Reading a minibinder interface on an AraC/XylS-type domain

The target is an HTH AraC/XylS-type domain-containing protein from a Lachnospiraceae bacterium: MQEDDLKESPGMIRREVYEAHRYITEHFMEPLTWENVADHIGLSGNYLRSLYMEVYAESLSHTITDCRMRFAARLLVTTTRQVQEIGDEAMFGDTAYFCRKFKAWYGMTPTQYRKKYSCVGNCENFVERIRAAGEE

The starting design is a 90-residue minibinder: PSLEEAASRLAEAVKRGASFSELVRLAREFLEAAKELYRRGELTPKEAGEVLARAPGMNEEDAEVAMEGALKHGEDEEEFVEDLRRLLRQ

The predicted pose of the binder on its target:
């Protein structure tokens, strides 16, 4: 980390935090850690973590998990892939943990989420909601 | 005794809406103790979750998930605090 970076205006510092967020949204399907993100941005890890919490009111790691959970939820709704396959693709190496974390995150298991919201098996409700949001 | 006290203090602080920095400090104390016991094979994520769940309003199953994340899956103190805040608001 360069000393000059530490002297930049608050606006420039927020830009680096926004870039960290964007990097996460583009790379969450890779072995991504807050250290990787900090290395990419060019700030010390502890410094970035502090700034990120200040701007987003959540940790970098929480954002990574949230991106992965949203990705998993989308696959549950739009495909018939097995829960294990979805968990693996969302970077959860333990299916049982994935299911428990998903339930903690969304209030229901992946199977329950799919049953309630699946586009493949219940597309009229999904399409109807999209039309309502986008029309009139 | 200190594991249970640390767990109780942390859970109470989450419920009263203590500052994030205070919660992280309390979580660090609790997790340091829990991680040492876990490393020695003297504590499982389930058992740690049971200790946390003694605090009113915390679901035992959800507490186990939070402990599993912290003990087995590399979640740091900040992630752990965020997990607890979410769980206790339910």
């Amino acid at each position: 980390m360069q000393e000059d970076d530490l002297k930049e205006s608050p606006g420039m510092i927020r830009r680096e935090v926004y870039e960290a967020h964007r990097y996460i949204t583009e790379h969450f399907m890779e072995p991504l850690t807050w250290e990787n993100v900090a290395d990419h941005i060019g700030l010390s890890g502890n410094y970035l973590r502090s700034l990120y919490m200040e701007v987003y009111a959540e940790s970098l790691s929480h954002t990574i998990t949230d991106c992965r959970m949203r990705f998993a939820a989308r696959l549950l709704v739009t495909t018939t892939r097995q829960v294990q396959e979805i968990g693996d693709e969302a970077m959860f190496g333990d299916t049982a943990y994935f299911c428990r974390k998903f339930k903690a995150w969304y209030g229901m298991t992946p199977t329950q989420y799919r049953k309630k919201y699946s586009c493949v098996g219940n597309c009229e409700n999904f399409v109807e909601r999209i039309r309502a949001a986008g029309e009139e | 005794p200190s594991l249970e006290e640390a767990a109780s203090r942390l859970a109470e602080a989450v419920k009263r809406g203590a500052s994030f920095s205070e919660l992280v400090r309390l979580a660090r104390e609790f997790l340091e103790a829990a991680k040492e016991l876990y490393r020695r094979g003297e504590l499982t994520p389930k058992e740690a979750g049971e200790v946390l769940a003694r605090a009113p309003g915390m679901n035992e199953e959800d507490a186990e998930v939070a402990m599993e994340g912290a003990l087995k899956h590399g979640e740091d103190e900040e992630e752990f605090v965020e997990d607890l805040r979410r769980l206790l608001r339910q």

The site is mostly helical. One part includes target residues R49, M53, S59, S61 and H62; the other includes D94, Y97, R100, K101, K103 and W105. All structures and outcomes here are computed, and none is verified by experiment. Each trial mutates the binder and is compared with the best design so far.

What does E79D do to a helix 5 glutamate that grazes target S59 and S61?

Prediction: It is expected to reduce affinity, and is dropped. The aspartate brushes target S61 and T65. The charge is unchanged, so shorter reach or aspartate's poorer fit in helices may be responsible.

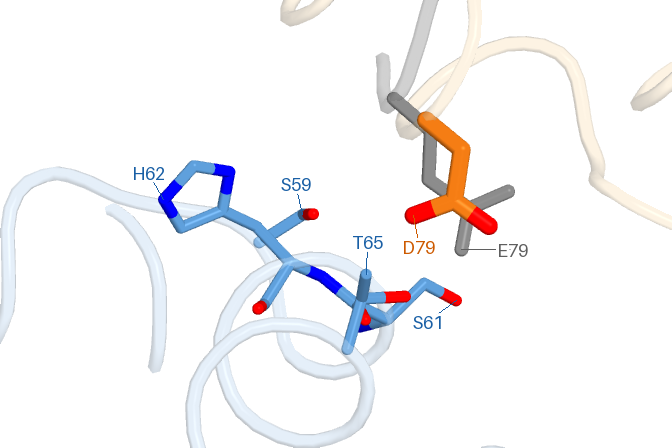
E79D near target S59, S61 and T65, with the old side chain gray, the new one orange and target residues blue, as in all close-ups. In every panel, a dashed line is a polar contact in that particular model; the text counts only contacts that most of the models share.

Loop residue E75 hydrogen-bonds to target Y97 and forms a salt bridge with K101, while Q90 has no lasting contact. How does E75Y+Q90L fare?

Prediction: It is far inferior by the score, and the model cannot place the binder reliably. Losing the charge that pairs with target K101 is a plausible cause, though Q90L is not tested alone.

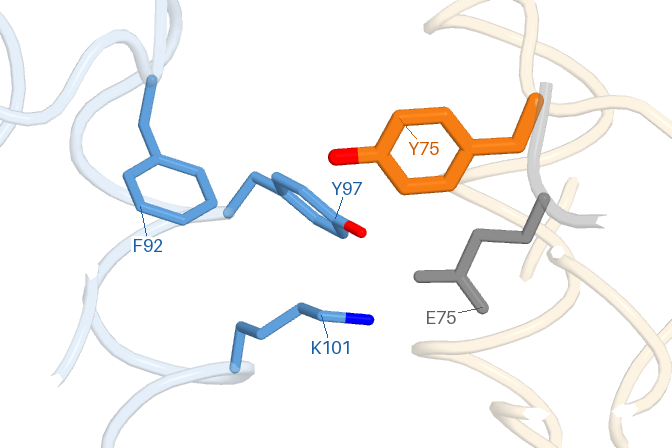
E75Y with target F92, Y97 and K101.

What follows from D76G, at a loop aspartate lightly touching target W34 and S61?

Prediction: The mutation is predicted to be harmful. Glycine makes no persistent contact; it probably gives up a useful polar group and may loosen the loop.

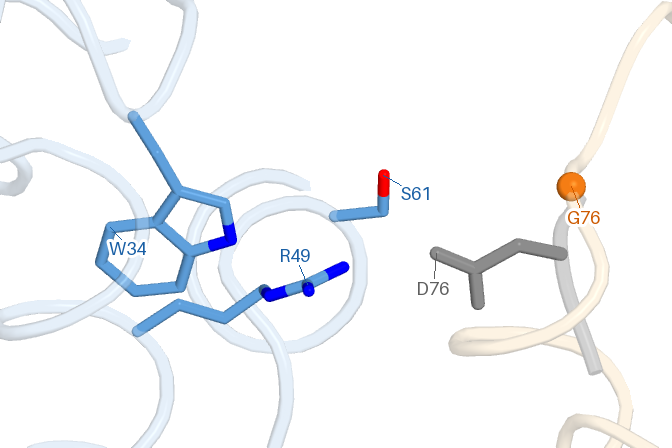
D76G with target W34, R49 and S61.

How about E75W+E79T, replacing the glutamate bonded to target Y97 and K101 and the one grazing S59 and S61?

Prediction: Binding is predicted to diminish sharply, with no dependable arrangement of the complex. Both mutations remove negative charge near a basic surface, and either could be responsible.

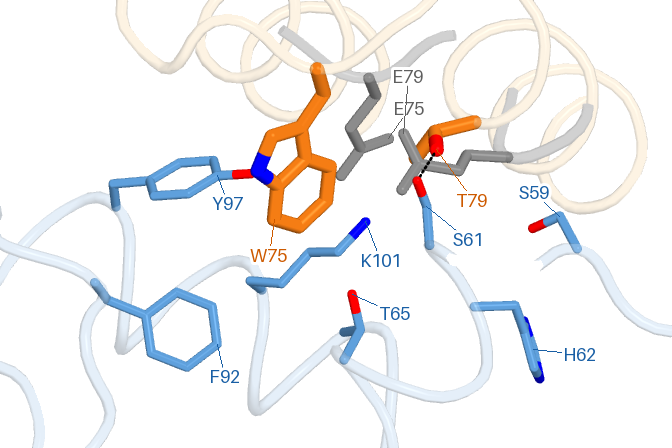
E75W+E79T with target residues including S61, Y97 and K101.

Neither P56 in helix 3 nor D62 in helix 4 stays in contact with the target. What does P56V+D62N bring?

Prediction: The pair is predicted to be beneficial and is carried forward. V56 remains off the interface, and N62 just reaches target A104. So little contact does not explain the gain, and neither mutation can claim it alone.

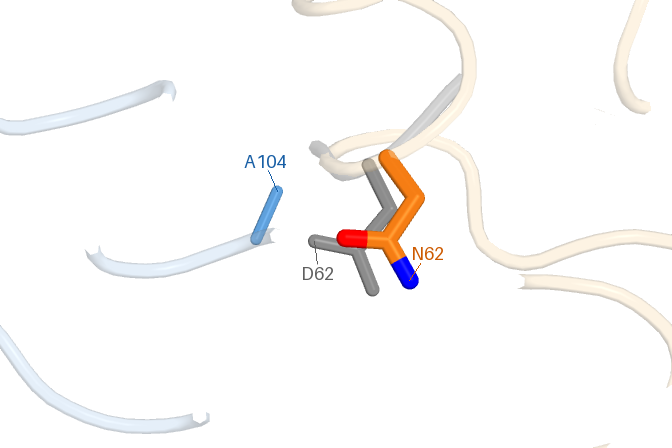
D62N beside target A104.

In helix 5, E77 skims target R49, and E82 rests against E58 and H62. What happens with E77Q+E82K?

Prediction: A large loss of affinity is expected, and the binder's position becomes uncertain. A neutral residue 77 offers target R49 less attraction, and lysine may suit the pocket by H62 poorly, but these effects cannot be separated.

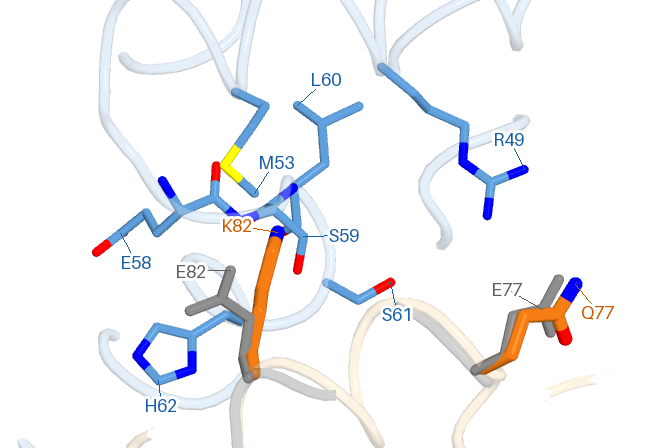
E77Q+E82K overlaid on the earlier pose, with target residues including R49, E58 and H62.

E78 lies against target R49 and S59 and forms a salt bridge with R49. What is the effect of E78Y?

Prediction: It is predicted to boost binding and joins the best design so far. Tyrosine gives up the salt bridge but still covers both residues. Meanwhile, binder D76 gains a hydrogen bond and close contact with target W34, and binder E79 pairs with target K101. The ring probably offers arginine a broad surface and helps seat the neighboring acids.

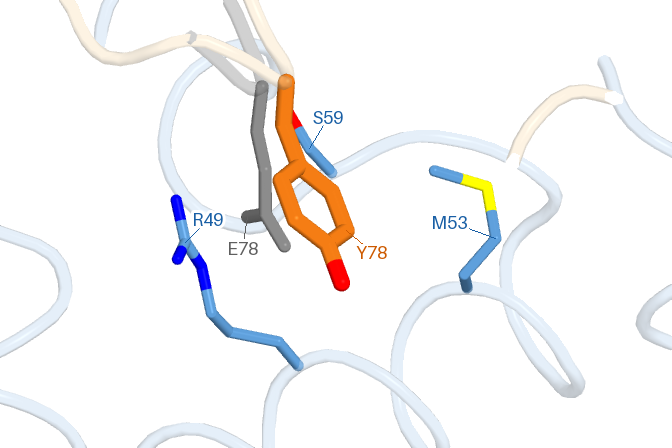
E78Y with target R49, M53 and S59.

Does R54K matter, at a helix 3 arginine with no regular target contact?

Prediction: It is predicted to be neutral and is not kept. Lysine preserves the charge and also stays clear of the target.

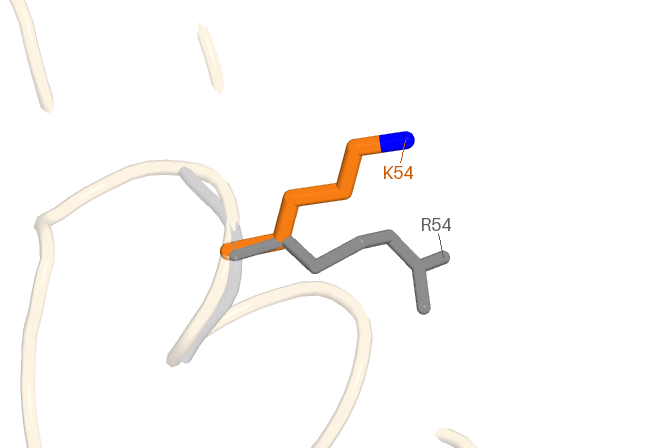
R54K, with no target residue close enough to draw.

F20 in helix 2 leans on target M53, and Y78 on R49 and S59. E79 now touches target S61, hydrogen-bonds to T65 and pairs with K101. Where does F20D+Y78G+E79D lead?

Prediction: It is predicted to be strongly deleterious, leaving no trustworthy model of the complex. Removing both rings probably strips away packing surface, and E79D was already unfavorable alone.

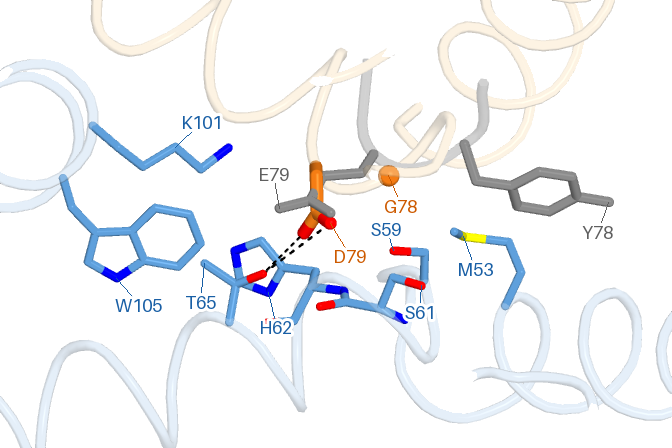
Y78G and E79D with target residues including M53, S59, T65 and K101.

E68 in helix 4 touches target Y97 and forms a salt bridge with R100, close to the like-charged D94. E75 bonds to target Y97 and K101. What comes of E68S+E75D?

Prediction: The variant is far inferior by the score. D75 keeps the glutamate's bonds, while S68 touches target Y97 without bridging to R100. Binder V65 also loses target K101, and binder R86 its hydrogen bond to the A104 backbone. The missing salt bridge is a likely factor, though the shorter D75 could shift the fit too.

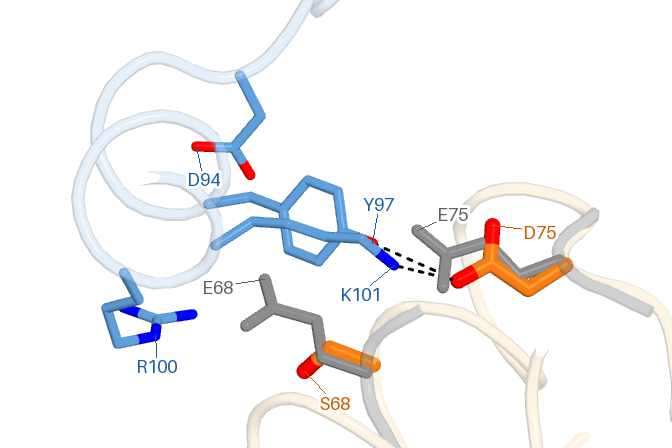
E68S+E75D with target D94, Y97, R100 and K101.

And Y38H, at a helix 2 tyrosine that does not engage the target?

Prediction: It is predicted to be harmless, but brings no gain and is left behind. Histidine likewise sits outside the interface.

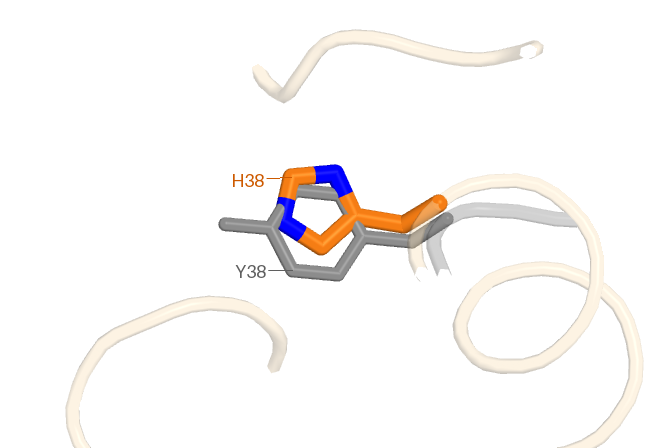
Y38H, with no target residue near enough to show.

D83 in helix 5 forms a salt bridge with target K101. What does D83R do?

Prediction: It is expected to reduce affinity greatly, and no reliable placement emerges. This single mutation probably turns attraction to target K101 into repulsion, while adding bulk.

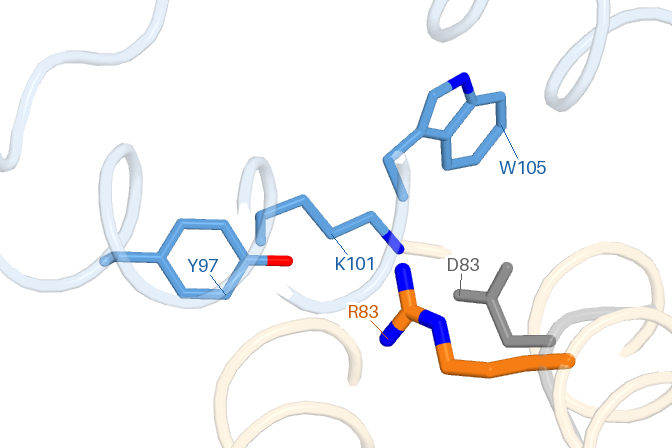
D83R overlaid on the earlier pose, with target Y97, K101 and W105.

S21 has no stable target contact, whereas E77 now forms a salt bridge with target R49. How does S21D+E77Y compare?

Prediction: The pair is predicted to be very harmful. Neither new residue holds on to the target. Binder Y78 gains a hydrogen bond to target R49, but binder D76 loses W34. The lost salt bridge may matter, although S21D could contribute.

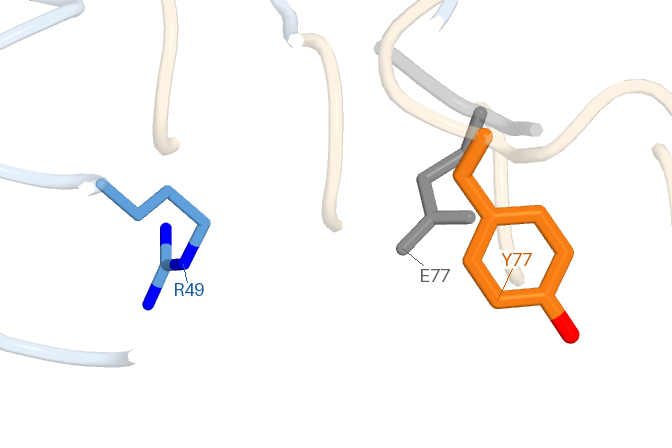
E77Y beside target R49.

E82 now sits against target S59 and H62, hydrogen-bonding to the side chain and backbone of S59. What about E82D?

Prediction: The effect is predicted to be neutral, so E82 stays. Aspartate keeps those hydrogen bonds and touches target E58 and H62, although binder E77 loses its bridge to target R49. Either acid seems able to serve here.

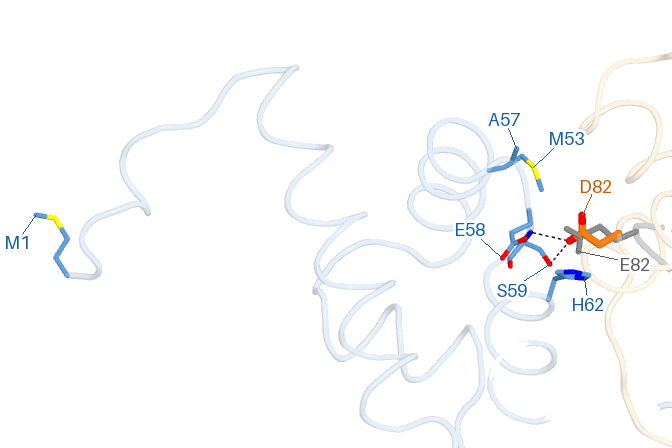
E82D with target residues including E58, S59 and H62.

R39 and A66 make no sustained target contact, and K72 in helix 4 grazes target D94. What results from R39E+A66L+K72E?

Prediction: The combination is expected to enhance affinity and is carried forward. None of the new residues settles against the target, so contacts do not explain it. Extra negative charge may suit this basic site, or leucine may steady the helix, but no mutation is isolated.

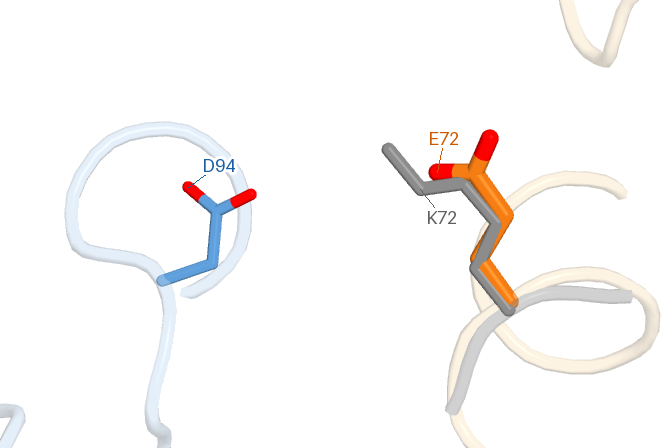
K72E near target D94.

What if E68R+E75M replaces the glutamates that flank target Y97 and pair with R100 and K101, respectively?

Prediction: Binding is predicted to diminish greatly. R68 still touches target Y97 but faces the like charge of R100, and M75 only skims Y97 and K101. Binder E64 picks up a salt bridge with target R100, apparently too little to replace the lost pairings.

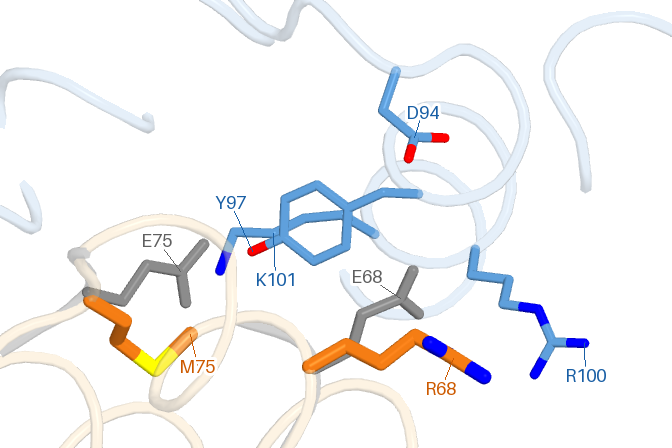
E68R+E75M with target D94, Y97, R100 and K101.

F20 rests on target M53. How does F20L perform?

Prediction: It is predicted to be strongly deleterious. Leucine still touches target M53, so the contact alone does not explain the loss. The broad ring may fit methionine better or support the binder's own fold.

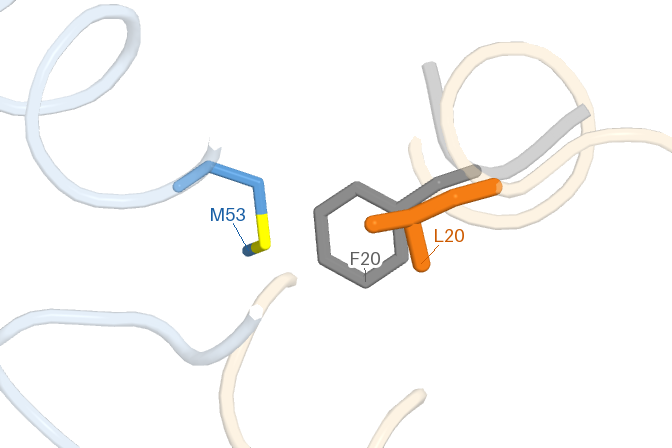
F20L beside target M53.

In the loop, H73 lies against target D94 and Y97, while D76 now pairs with target R49 and hydrogen-bonds to S61. What does H73M+D76T change?

Prediction: It is far inferior by the score. M73 keeps the same neighbors, but T76 loses its contacts. Binder F20 also parts from target M53, and binder E77 from R49. Together with D76G, this suggests the aspartate matters, without clearing H73M.

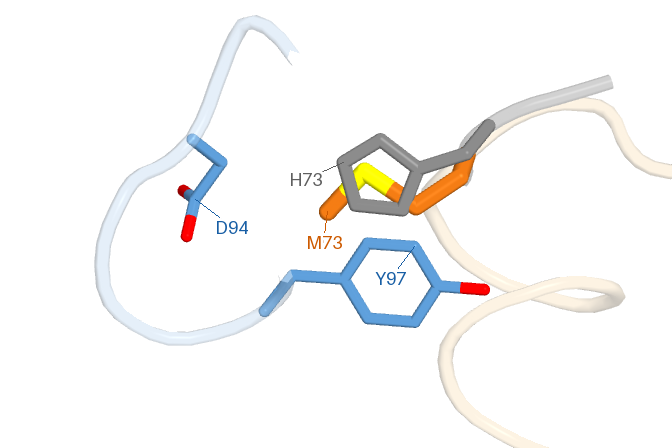
H73M with target D94 and Y97.

F20 touches target M53; E68 touches Y97 and pairs with R100; Y78 now spans R49, M53 and S59. What is the outcome of F20Y+E68I+Y78E?

Prediction: A steep fall in affinity is expected. Y20 still touches target M53, and I68 keeps Y97 but cedes the R100 bridge to binder E64. E78 regains its bridge to target R49 but leaves M53, and binder D76 loses its own bridge to R49. Undoing the favorable E78Y probably contributes, though the blame cannot be divided.

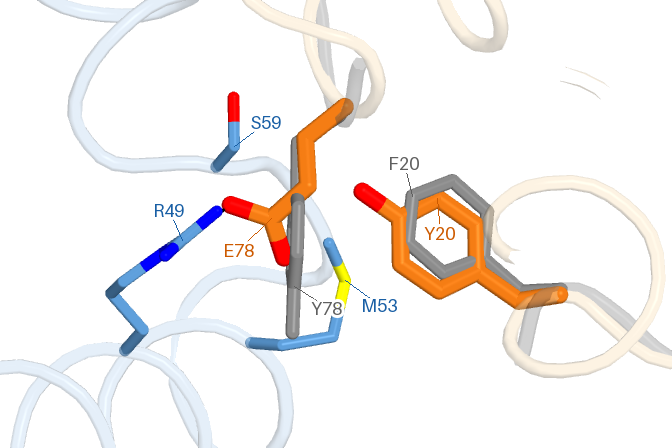
F20Y and Y78E with target R49, M53 and S59.

The best design overall carries P56V+D62N, E78Y and R39E+A66L+K72E. It is far superior to the start by the score, and its interface is predicted with confidence: PSLEEAASRLAEAVKRGASFSELVRLAREFLEAAKELYERGELTPKEAGEVLARAVGMNEENAEVLMEGALEHGEDEYEFVEDLRRLLRQ

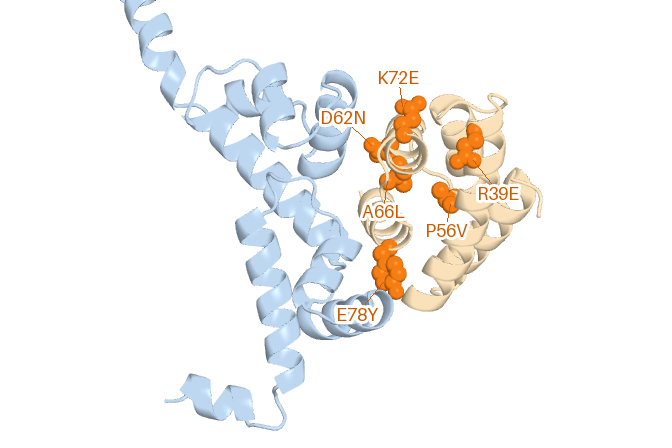
The final complex, with the target pale blue, the binder pale orange and side chains that differ from the start as orange spheres.

What does this target want from a binder? The predictions favor acids facing its basic residues: binder E75, E79 and D83 around target K101, binder E68 at R100, and binder D76 and E77 at R49. Single mutations support D76, E79 and D83, while the case for E68, E75 and E77 rests on combinations. Position 79 prefers glutamate to aspartate, whereas position 82 accepts either beside target S59 and H62.

The predictions also favor rings near target M53: phenylalanine over leucine at binder position 20, and tyrosine over glutamate at 78, even at the cost of a salt bridge. Binder E61, V65, H73, R86 and L87 complete the modelled interface along target residues from D94 to W105, but none is tested alone.

The changes to avoid, by these predictions, are reversing the charge at binder position 83, stripping acids from positions 68 and 75 to 77, and shrinking the aromatic side chains at 20 and 78.